# Designing an antibody against a Cellulosimicrobium DUF6318 protein

A phenylalanine on one strand of the target, a DUF6318 domain-containing protein from Cellulosimicrobium, meets aromatic side chains from both CDR-H2 and CDR-H3 of the starting antibody Fv. All structures and outcomes here are computed, and none is measured in an experiment.

Target: MERDDAEGAAAAAEYFLELYPYVMATGDTADWEAMSHSQCDTCSDFLEQARTISLRDDVFSGGTVAATVDEPGRYVRDEATGLQPLDLTFEQEPISIVDRDGAEVFSTSMESDTRRVEMGTLDGEWIVVTIGEIPS

Starting antibody: VH: DVQLQESGPSLVKPSQTLSLTCSVTGDSIDDDAPSWIRKFPGNRLEYMGYVFDIFGIHYNPSLKSRISITRDTSKNQYYLDLNSVTTEDTATYYCANYPLTYWGQGTLVTVSA VL: DIVLTQSPATLSVTPGNSVSLSCRASQSVSNKLHWYQQKSHESPRLLIKAATTLESGIPSRFSGSGSGTDFTLSINSVETEDFGMYFCQQQSTLPYTFGGGTKLEIK

Modelled complex:
Amino acid sequence: MERDDAEGAAAAAEYFLELYPYVMATGDTADWEAMSHSQCDTCSDFLEQARTISLRDDVFSGGTVAATVDEPGRYVRDEATGLQPLDLTFEQEPISIVDRDGAEVFSTSMESDTRRVEMGTLDGEWIVVTIGEIPS
Amino acid sequence: DVQLQESGPSLVKPSQTLSLTCSVTGDSIDDDAPSWIRKFPGNRLEYMGYVFDIFGIHYNPSLKSRISITRDTSKNQYYLDLNSVTTEDTATYYCANYPLTYWGQGTLVTVSA
Amino acid sequence: DIVLTQSPATLSVTPGNSVSLSCRASQSVSNKLHWYQQKSHESPRLLIKAATTLESGIPSRFSGSGSGTDFTLSINSVETEDFGMYFCQQQSTLPYTFGGGTKLEIK
């Protein structure tokens, strides 16, 4: 992302989360790894799941994510940390995972939820530092 | 293939935090974050939480205000914290890998004054 | 939450006889129902996945049937090693839930 403001951070966060079905279906984690801060535990958890699915030869399908930051300009960068907080709303289509024996071992329904994402920069690019619950 | 082992205290007092560790060893899937399941007296099983999607760890809604699952990737260890326990949290606690194929041996935790 | 009701709660059987264990879901779980065995002092073991698929390494005397809301685990010619608890589990809807279990015991 070339923008260094809340709009650019929002676009990067939306892109990162919308990569989910691709990474889970293919095991191609390169873009996620490049966009994940080393201290982002949630990011690491999802990389491990994608790797496990690939190593097991499971077949992931569905799970399309539509992610939106409503009015990014209302979010203020934390001056002490330099992190850009954003509340990200998503809808995710049902997931199906079928194992190598042809058994469906996991599935979901359509899901809608909101998360707090904290964005930072590394070498001029936006990266995801945390994904978590909305603060109360 | 994968071996999981729960560890932690066997006795916890009411209102304290129950903290357990799952140590994962084995072959090429040893980075997999485990699910946590508990078995109450009377053989009722409860799925406590697991890592599933990019937006975080999914917790059973009945536990969401009290539960936290964290990890130390350098040790391949995963941690369960359950806050504000009562005697109703007495159970055998298991960790299990995705998709619940391999389970640890379980550790009994008693909550008693 | 989806409630899984297992019946009977306890089933006494003489080795060599065949048995069937029931699991009923409060709403459809399609085929996303799994069966586990837990023997005394052991951790649960996956037997049947996706209602009918036998897990690798599980004896062929175990079989599963059903879909939607009614599911059955069958054990043909029960052996002494089969005594213990049996649980069904659904993975159709979060939170994933377990049945109350059936205890299979020697008659």

That phenylalanine is Phe106. Antibody residues are marked VH or VL, and unmarked residues belong to the target. Numbering runs sequentially along each chain.

Design 1. VH D53R replaces a CDR-H2 aspartate that rests against Tyr20. In simulations of the complex, the variant is predicted to bind far less favorably than the starting design. It finds no reliable pose, so the cause is uncertain, though arginine may simply be too large for this spot.

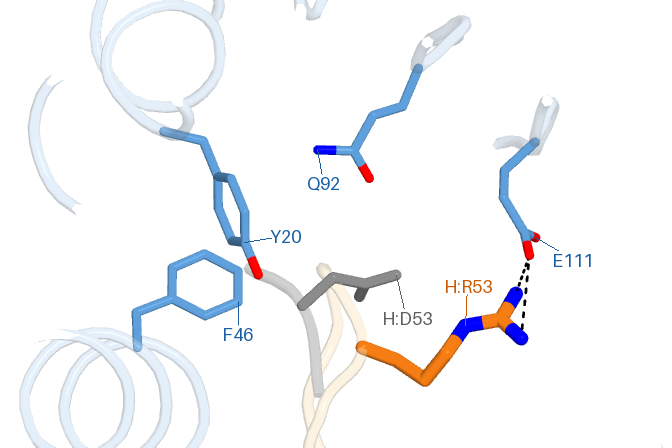
VH D53R, with the old side chain in gray, the new one in orange, and target residues Tyr20, Phe46, Gln92 and Glu111 in blue. Here and below, any dashes link polar atoms that lie close in one sampled model; the text counts only contacts that most of the models share.

Design 2. VH F52H alters a CDR-H2 ring lying against Ile95 and Phe106, while VL Y96R replaces a CDR-L3 tyrosine that hydrogen bonds to the Ser107 backbone. With both in place, the antibody is predicted to bind far worse. No convincing pose emerges, and either change could be responsible.

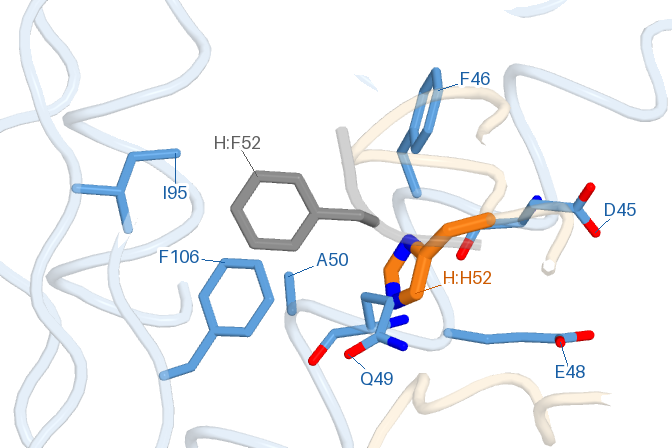
VH F52H near Gln49, Ile95 and Phe106, with the variant laid onto the earlier pose.

Design 3. VH D32T changes a CDR-H1 aspartate that only grazes Gln49 and Thr52. My read of the prediction is a probable gain in affinity. The threonine makes a backbone hydrogen bond with Gln49 and a hydrogen bond to Arg56, although VH Arg71 stops packing against Asp45. A small neutral residue may be easier to bury beside this helix than a carboxylate. This becomes the running best.

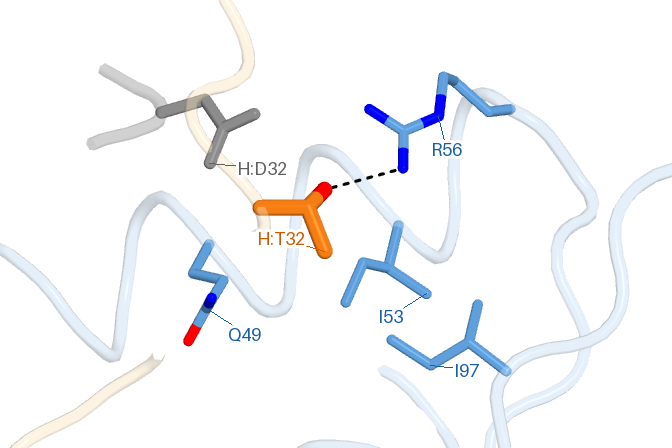
VH D32T near Gln49, Ile53 and Arg56, with the old binder laid onto the new pose.

Design 4. VH I54V trims a CDR-H2 residue that touches Thr42 and Ile131 and has a backbone hydrogen bond with Arg115. Against the target, this form is predicted to perform worse than the running best. Valine keeps the same partners, so the contacts alone do not explain the loss.

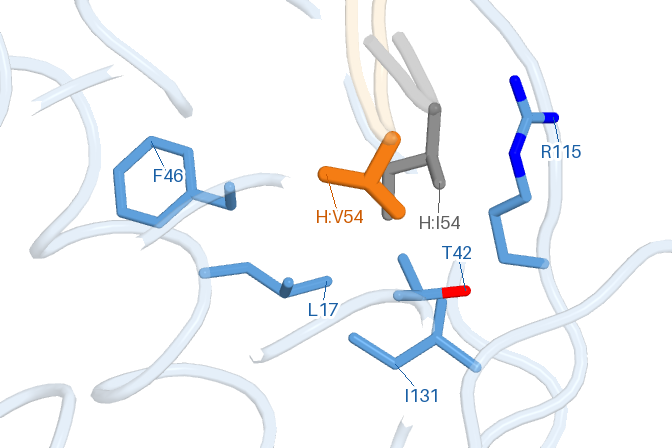
VH I54V among Thr42, Arg115 and Ile131.

Design 5. VH Y50Q and VH I57F change two CDR-H2 residues, a tyrosine leaning on Phe106 and an isoleucine that just reaches Arg115. The variant is predicted to bind less favorably than the running best. Glutamine hardly meets Phe106, phenylalanine still only brushes Arg115, and neighboring contacts rearrange. Losing the aromatic packing on Phe106 is a plausible cause, but the effects of the two changes cannot be separated here.

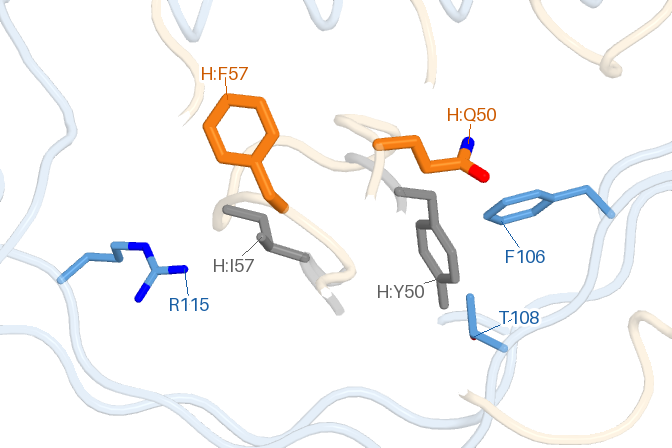
VH Y50Q and VH I57F beside Phe106, Thr108 and Arg115.

Design 6. VH D53E lengthens the aspartate that now both touches and hydrogen bonds to Tyr20. With it in place, the antibody is expected to bind about the same. Glutamate makes backbone hydrogen bonds with Tyr20 and Gln49 and reaches Asp45 and Phe46. Repulsion from Asp45, along with contacts lost nearby, may cancel those gains. The aspartate stays.

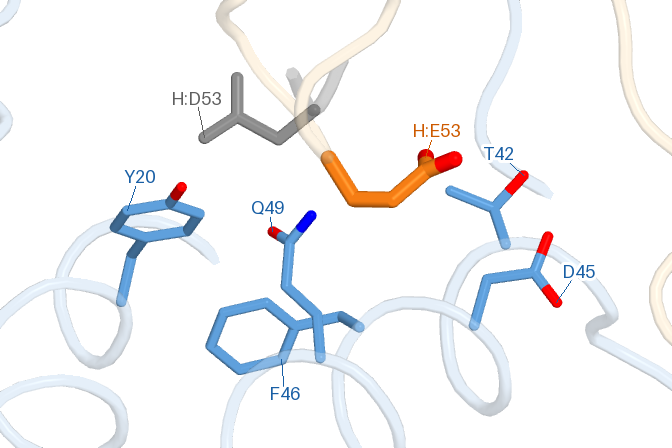
VH D53E near Tyr20, Asp45, Phe46 and Gln49.

Design 7. VH I54M puts a flexible side chain where isoleucine meets Thr42 and Ile131. I read the prediction as probably no real difference in affinity. Methionine trades Ile131 for Trp32 while keeping Thr42 and the backbone bond with Arg115. Taken with the valine result, this suggests that hydrophobic bulk matters more here than exact shape. The isoleucine stays.

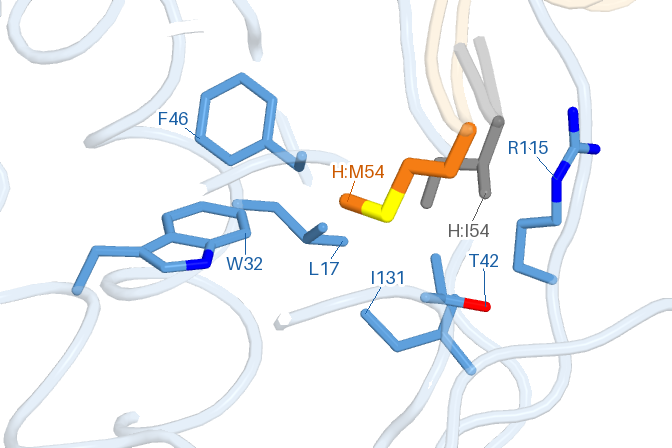
VH I54M among Trp32, Thr42, Arg115 and Ile131.

Design 8. VH F55V shrinks a CDR-H2 residue nestled among Leu17, Tyr20, Val65, Phe90 and Gln92. In the model, this form performs worse than the running best. Valine gains a backbone hydrogen bond with Arg115 but packs only against Phe90. It is probably too short to fill this largely hydrophobic pocket.

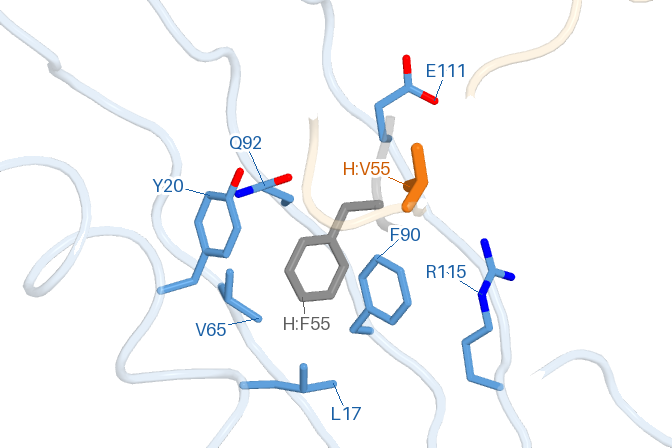
VH F55V among Leu17, Tyr20, Val65, Phe90 and Gln92.

Design 9. VH Y50A removes the tyrosine ring that lies against Phe106. In simulations, the variant is predicted to bind far less favorably than the running best and has no dependable pose. This change comes alone, which strengthens the inference from design 5 that the ring helps seat the antibody.

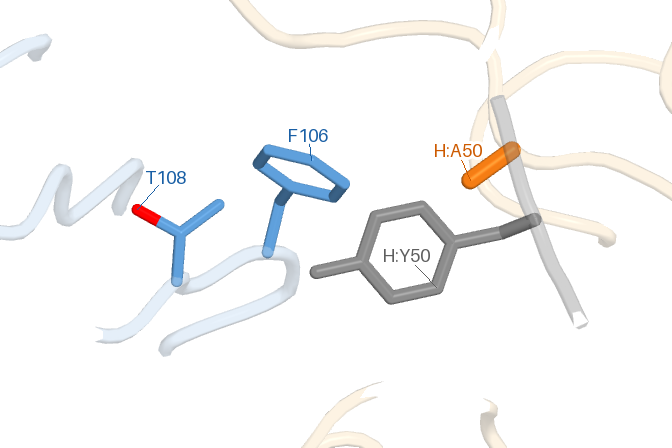
VH Y50A beside Phe106 and Thr108.

Design 10. VH F52E replaces a phenylalanine that contacts Ile95, Ile97 and Phe106 and has a backbone hydrogen bond with Gln49. With glutamate there, predicted binding is far worse. The complex cannot be placed with confidence, but burying a charge against these nonpolar side chains is likely to be costly. The polar histidine in design 2 may face a related problem.

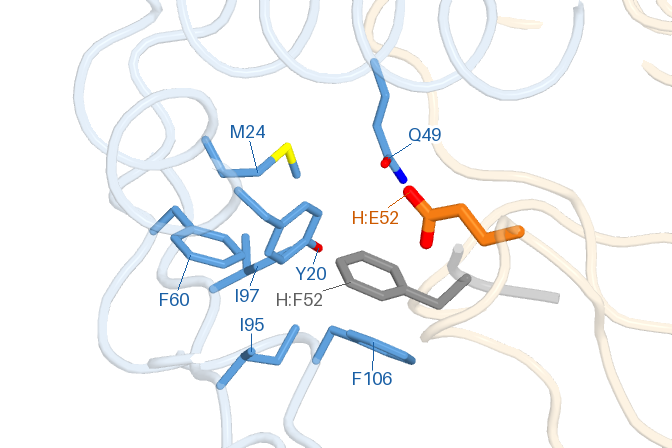
VH F52E near Ile95, Ile97 and Phe106, with the variant laid onto the earlier pose.

Design 11. VH F55L changes the phenylalanine in the pocket around Phe90, and VH G56N replaces the adjacent glycine, which has no lasting target contact. My read of the model is a large gain in predicted affinity. Leucine keeps Leu17, Tyr20 and Phe90 and adds a backbone hydrogen bond with Arg115, while asparagine hydrogen bonds to Tyr20 and Gln92. Elsewhere, VH Ile29 meets the target's Leu55, VH Ile57 meets Glu133 and VH Arg71 packs against Asp45 again, though backbone bonds with Gln49 are lost. The pair may work by filling the pocket while satisfying its polar groups, and neither change can claim the credit alone. Both join VH D32T in the running best.

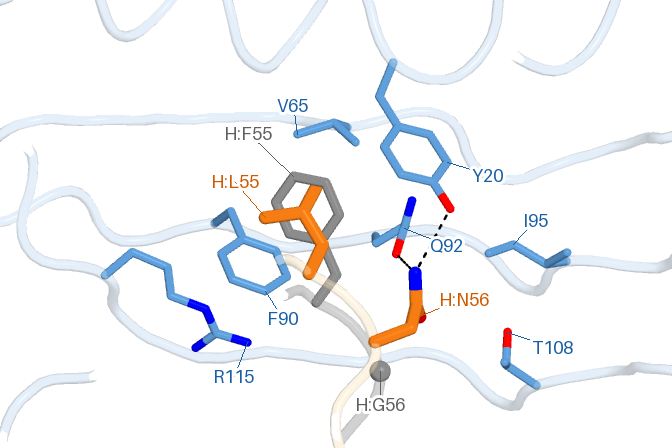
VH F55L and VH G56N near Tyr20, Phe90, Gln92 and Arg115.

Design 12. VH D30L replaces a CDR-H1 aspartate with no consistent partner on the target. This form is predicted to perform worse than the running best. Leucine reaches Thr52, but the pose shifts: VH Ile29 leaves the target's Leu55 and Arg56, and VH Asn56 loses its bond to Tyr20. The new contacts apparently do not repay those losses.

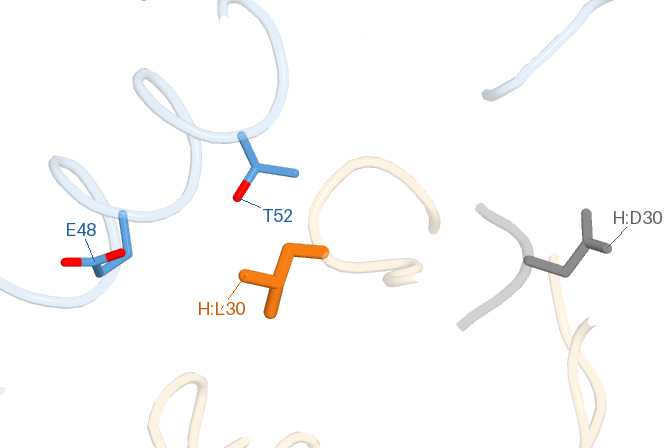
VH D30L near Glu48 and Thr52, with the old binder laid onto the new pose.

Design 13. VH T32I replaces the threonine that now touches Glu48 and bonds to Gln49. VH Y98E replaces a CDR-H3 tyrosine that lies against Arg56 and Ile97 and hydrogen bonds to Asp58. In the modelled complex, the variant is predicted to bind less favorably than the running best. Isoleucine reaches Phe106 and has a backbone bond with Gln49, but glutamate only skims Val105. The lost tyrosine contacts may be the reason, though either change could contribute.

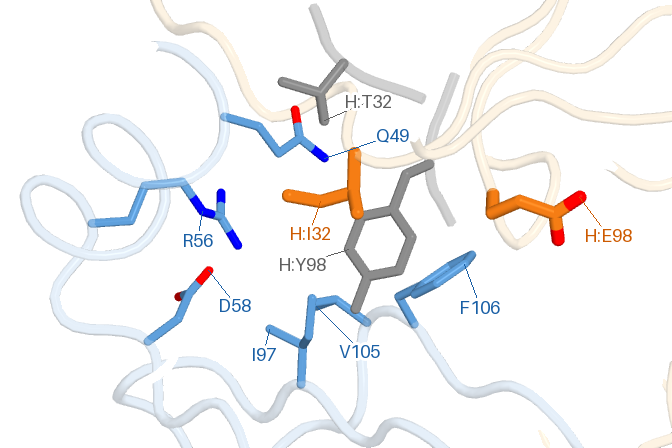
VH T32I and VH Y98E near Gln49, Arg56, Asp58 and Phe106, with the old binder laid onto the new pose.

Design 14. VH D30L again replaces the unengaged aspartate, this time with VH Y98F, which removes the hydroxyl from the tyrosine bonded to Asp58. With this pair in place, the antibody is expected to bind worse. The pose shifts, leucine touches Thr52, and phenylalanine sits against Phe106 instead of Arg56 and Ile97. Because VH D30L is unfavorable by itself, this says little about VH Y98F.

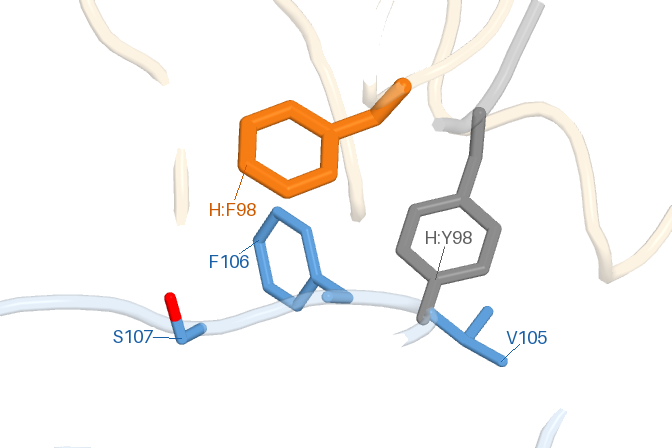
VH Y98F near Val105, Phe106 and Ser107, with the old binder laid onto the new pose.

Design 15. VH D53N neutralizes the aspartate against Tyr20 and Phe46, and VH Y98F again alters the tyrosine beside Arg56, Asp58 and Ile97. I read this prediction as a probable loss in affinity. Asparagine keeps Phe46 and the bond to Tyr20, and adds one to Gln49. Phenylalanine moves to Val105 and Phe106, and VH Ile29 loses its hold on the helix. The tyrosine hydroxyl may help position its ring, but the lost charge at VH 53 could matter too.

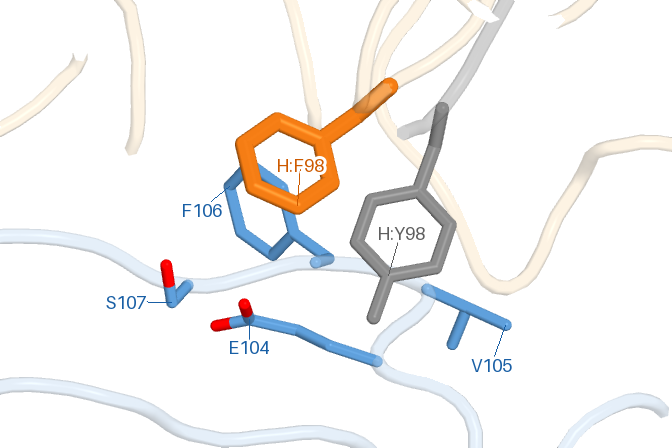
VH Y98F near Glu104, Val105 and Phe106, with the old binder laid onto the new pose.

Design 16. VH D31A replaces another CDR-H1 aspartate that has no stable target contact. Against the target, the modelled form performs worse than the running best. Alanine touches Thr52 and Ile53, but the antibody shifts, bringing VH Asp30 near the like-charged Glu48. VH Ile29 loses its packing, and VH Leu55 loses its backbone bond with Arg115. As in design 12, a new nonpolar contact seems to come at the expense of the wider fit.

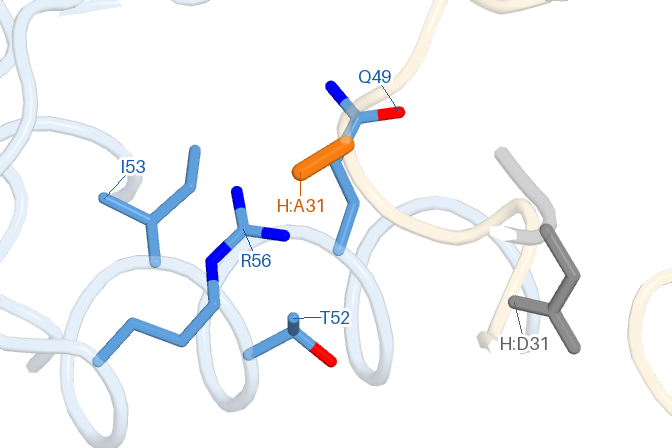
VH D31A near Thr52, Ile53 and Arg56, with the old binder laid onto the new pose.

Design 17. VH I57N puts a polar side chain where isoleucine rests on Glu133. In simulations, the variant is predicted to bind far less favorably than the running best. Asparagine scarcely reaches Glu133, VH Arg71 loses its salt bridge with Asp45, and VH Tyr98 comes away from Arg56. The isoleucine may help hold CDR-H2 in place, since its one local contact hardly explains so large a drop.

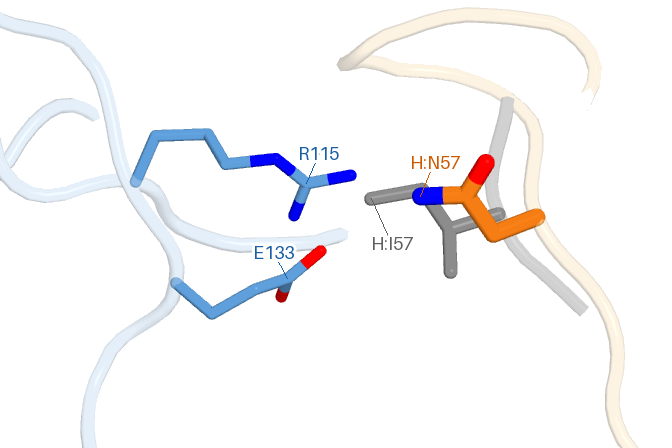
VH I57N beside Arg115 and Glu133.

The best design overall is design 11, which carries VH D32T, VH F55L and VH G56N. It is predicted to bind far better than the start, with a confidently modelled interface.

Final antibody: VH: DVQLQESGPSLVKPSQTLSLTCSVTGDSIDDTAPSWIRKFPGNRLEYMGYVFDILNIHYNPSLKSRISITRDTSKNQYYLDLNSVTTEDTATYYCANYPLTYWGQGTLVTVSA VL: DIVLTQSPATLSVTPGNSVSLSCRASQSVSNKLHWYQQKSHESPRLLIKAATTLESGIPSRFSGSGSGTDFTLSINSVETEDFGMYFCQQQSTLPYTFGGGTKLEIK

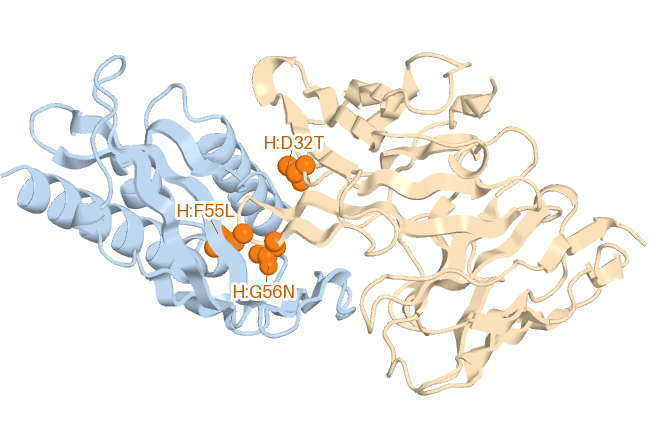
The final complex, with the target in pale blue, the antibody in pale orange, and side chains that differ from the start as orange spheres.

Against this target, the predictions favor an interface built around CDR-H2. They favor aromatic rings at VH 50 and VH 52 against Phe106, aspartate or glutamate at VH 53, and isoleucine or methionine at VH 54. The largest predicted gain pairs leucine at VH 55, against Leu17, Tyr20 and Phe90, with asparagine at VH 56, bonding to Tyr20 and Gln92. Isoleucine is preferred at VH 57.

Around that core, the favored design has threonine at VH 32 beside Gln49 and tyrosine at VH 98 spanning Arg56, Asp58 and Ile97. It also has salt bridges from VH Arg71 to Asp45, VL Lys32 to Glu104, and VL Lys49 to Asp99 and Asp101, although no change tests them directly.

The predictions argue against losing the ring at VH 50, shrinking VH 54 or VH 55 to valine, and placing glutamate at VH 52, arginine at VH 53 or asparagine at VH 57. They also disfavor nonpolar replacements for VH Asp30 and VH Asp31, where gaining a local contact comes with a shift in the whole pose.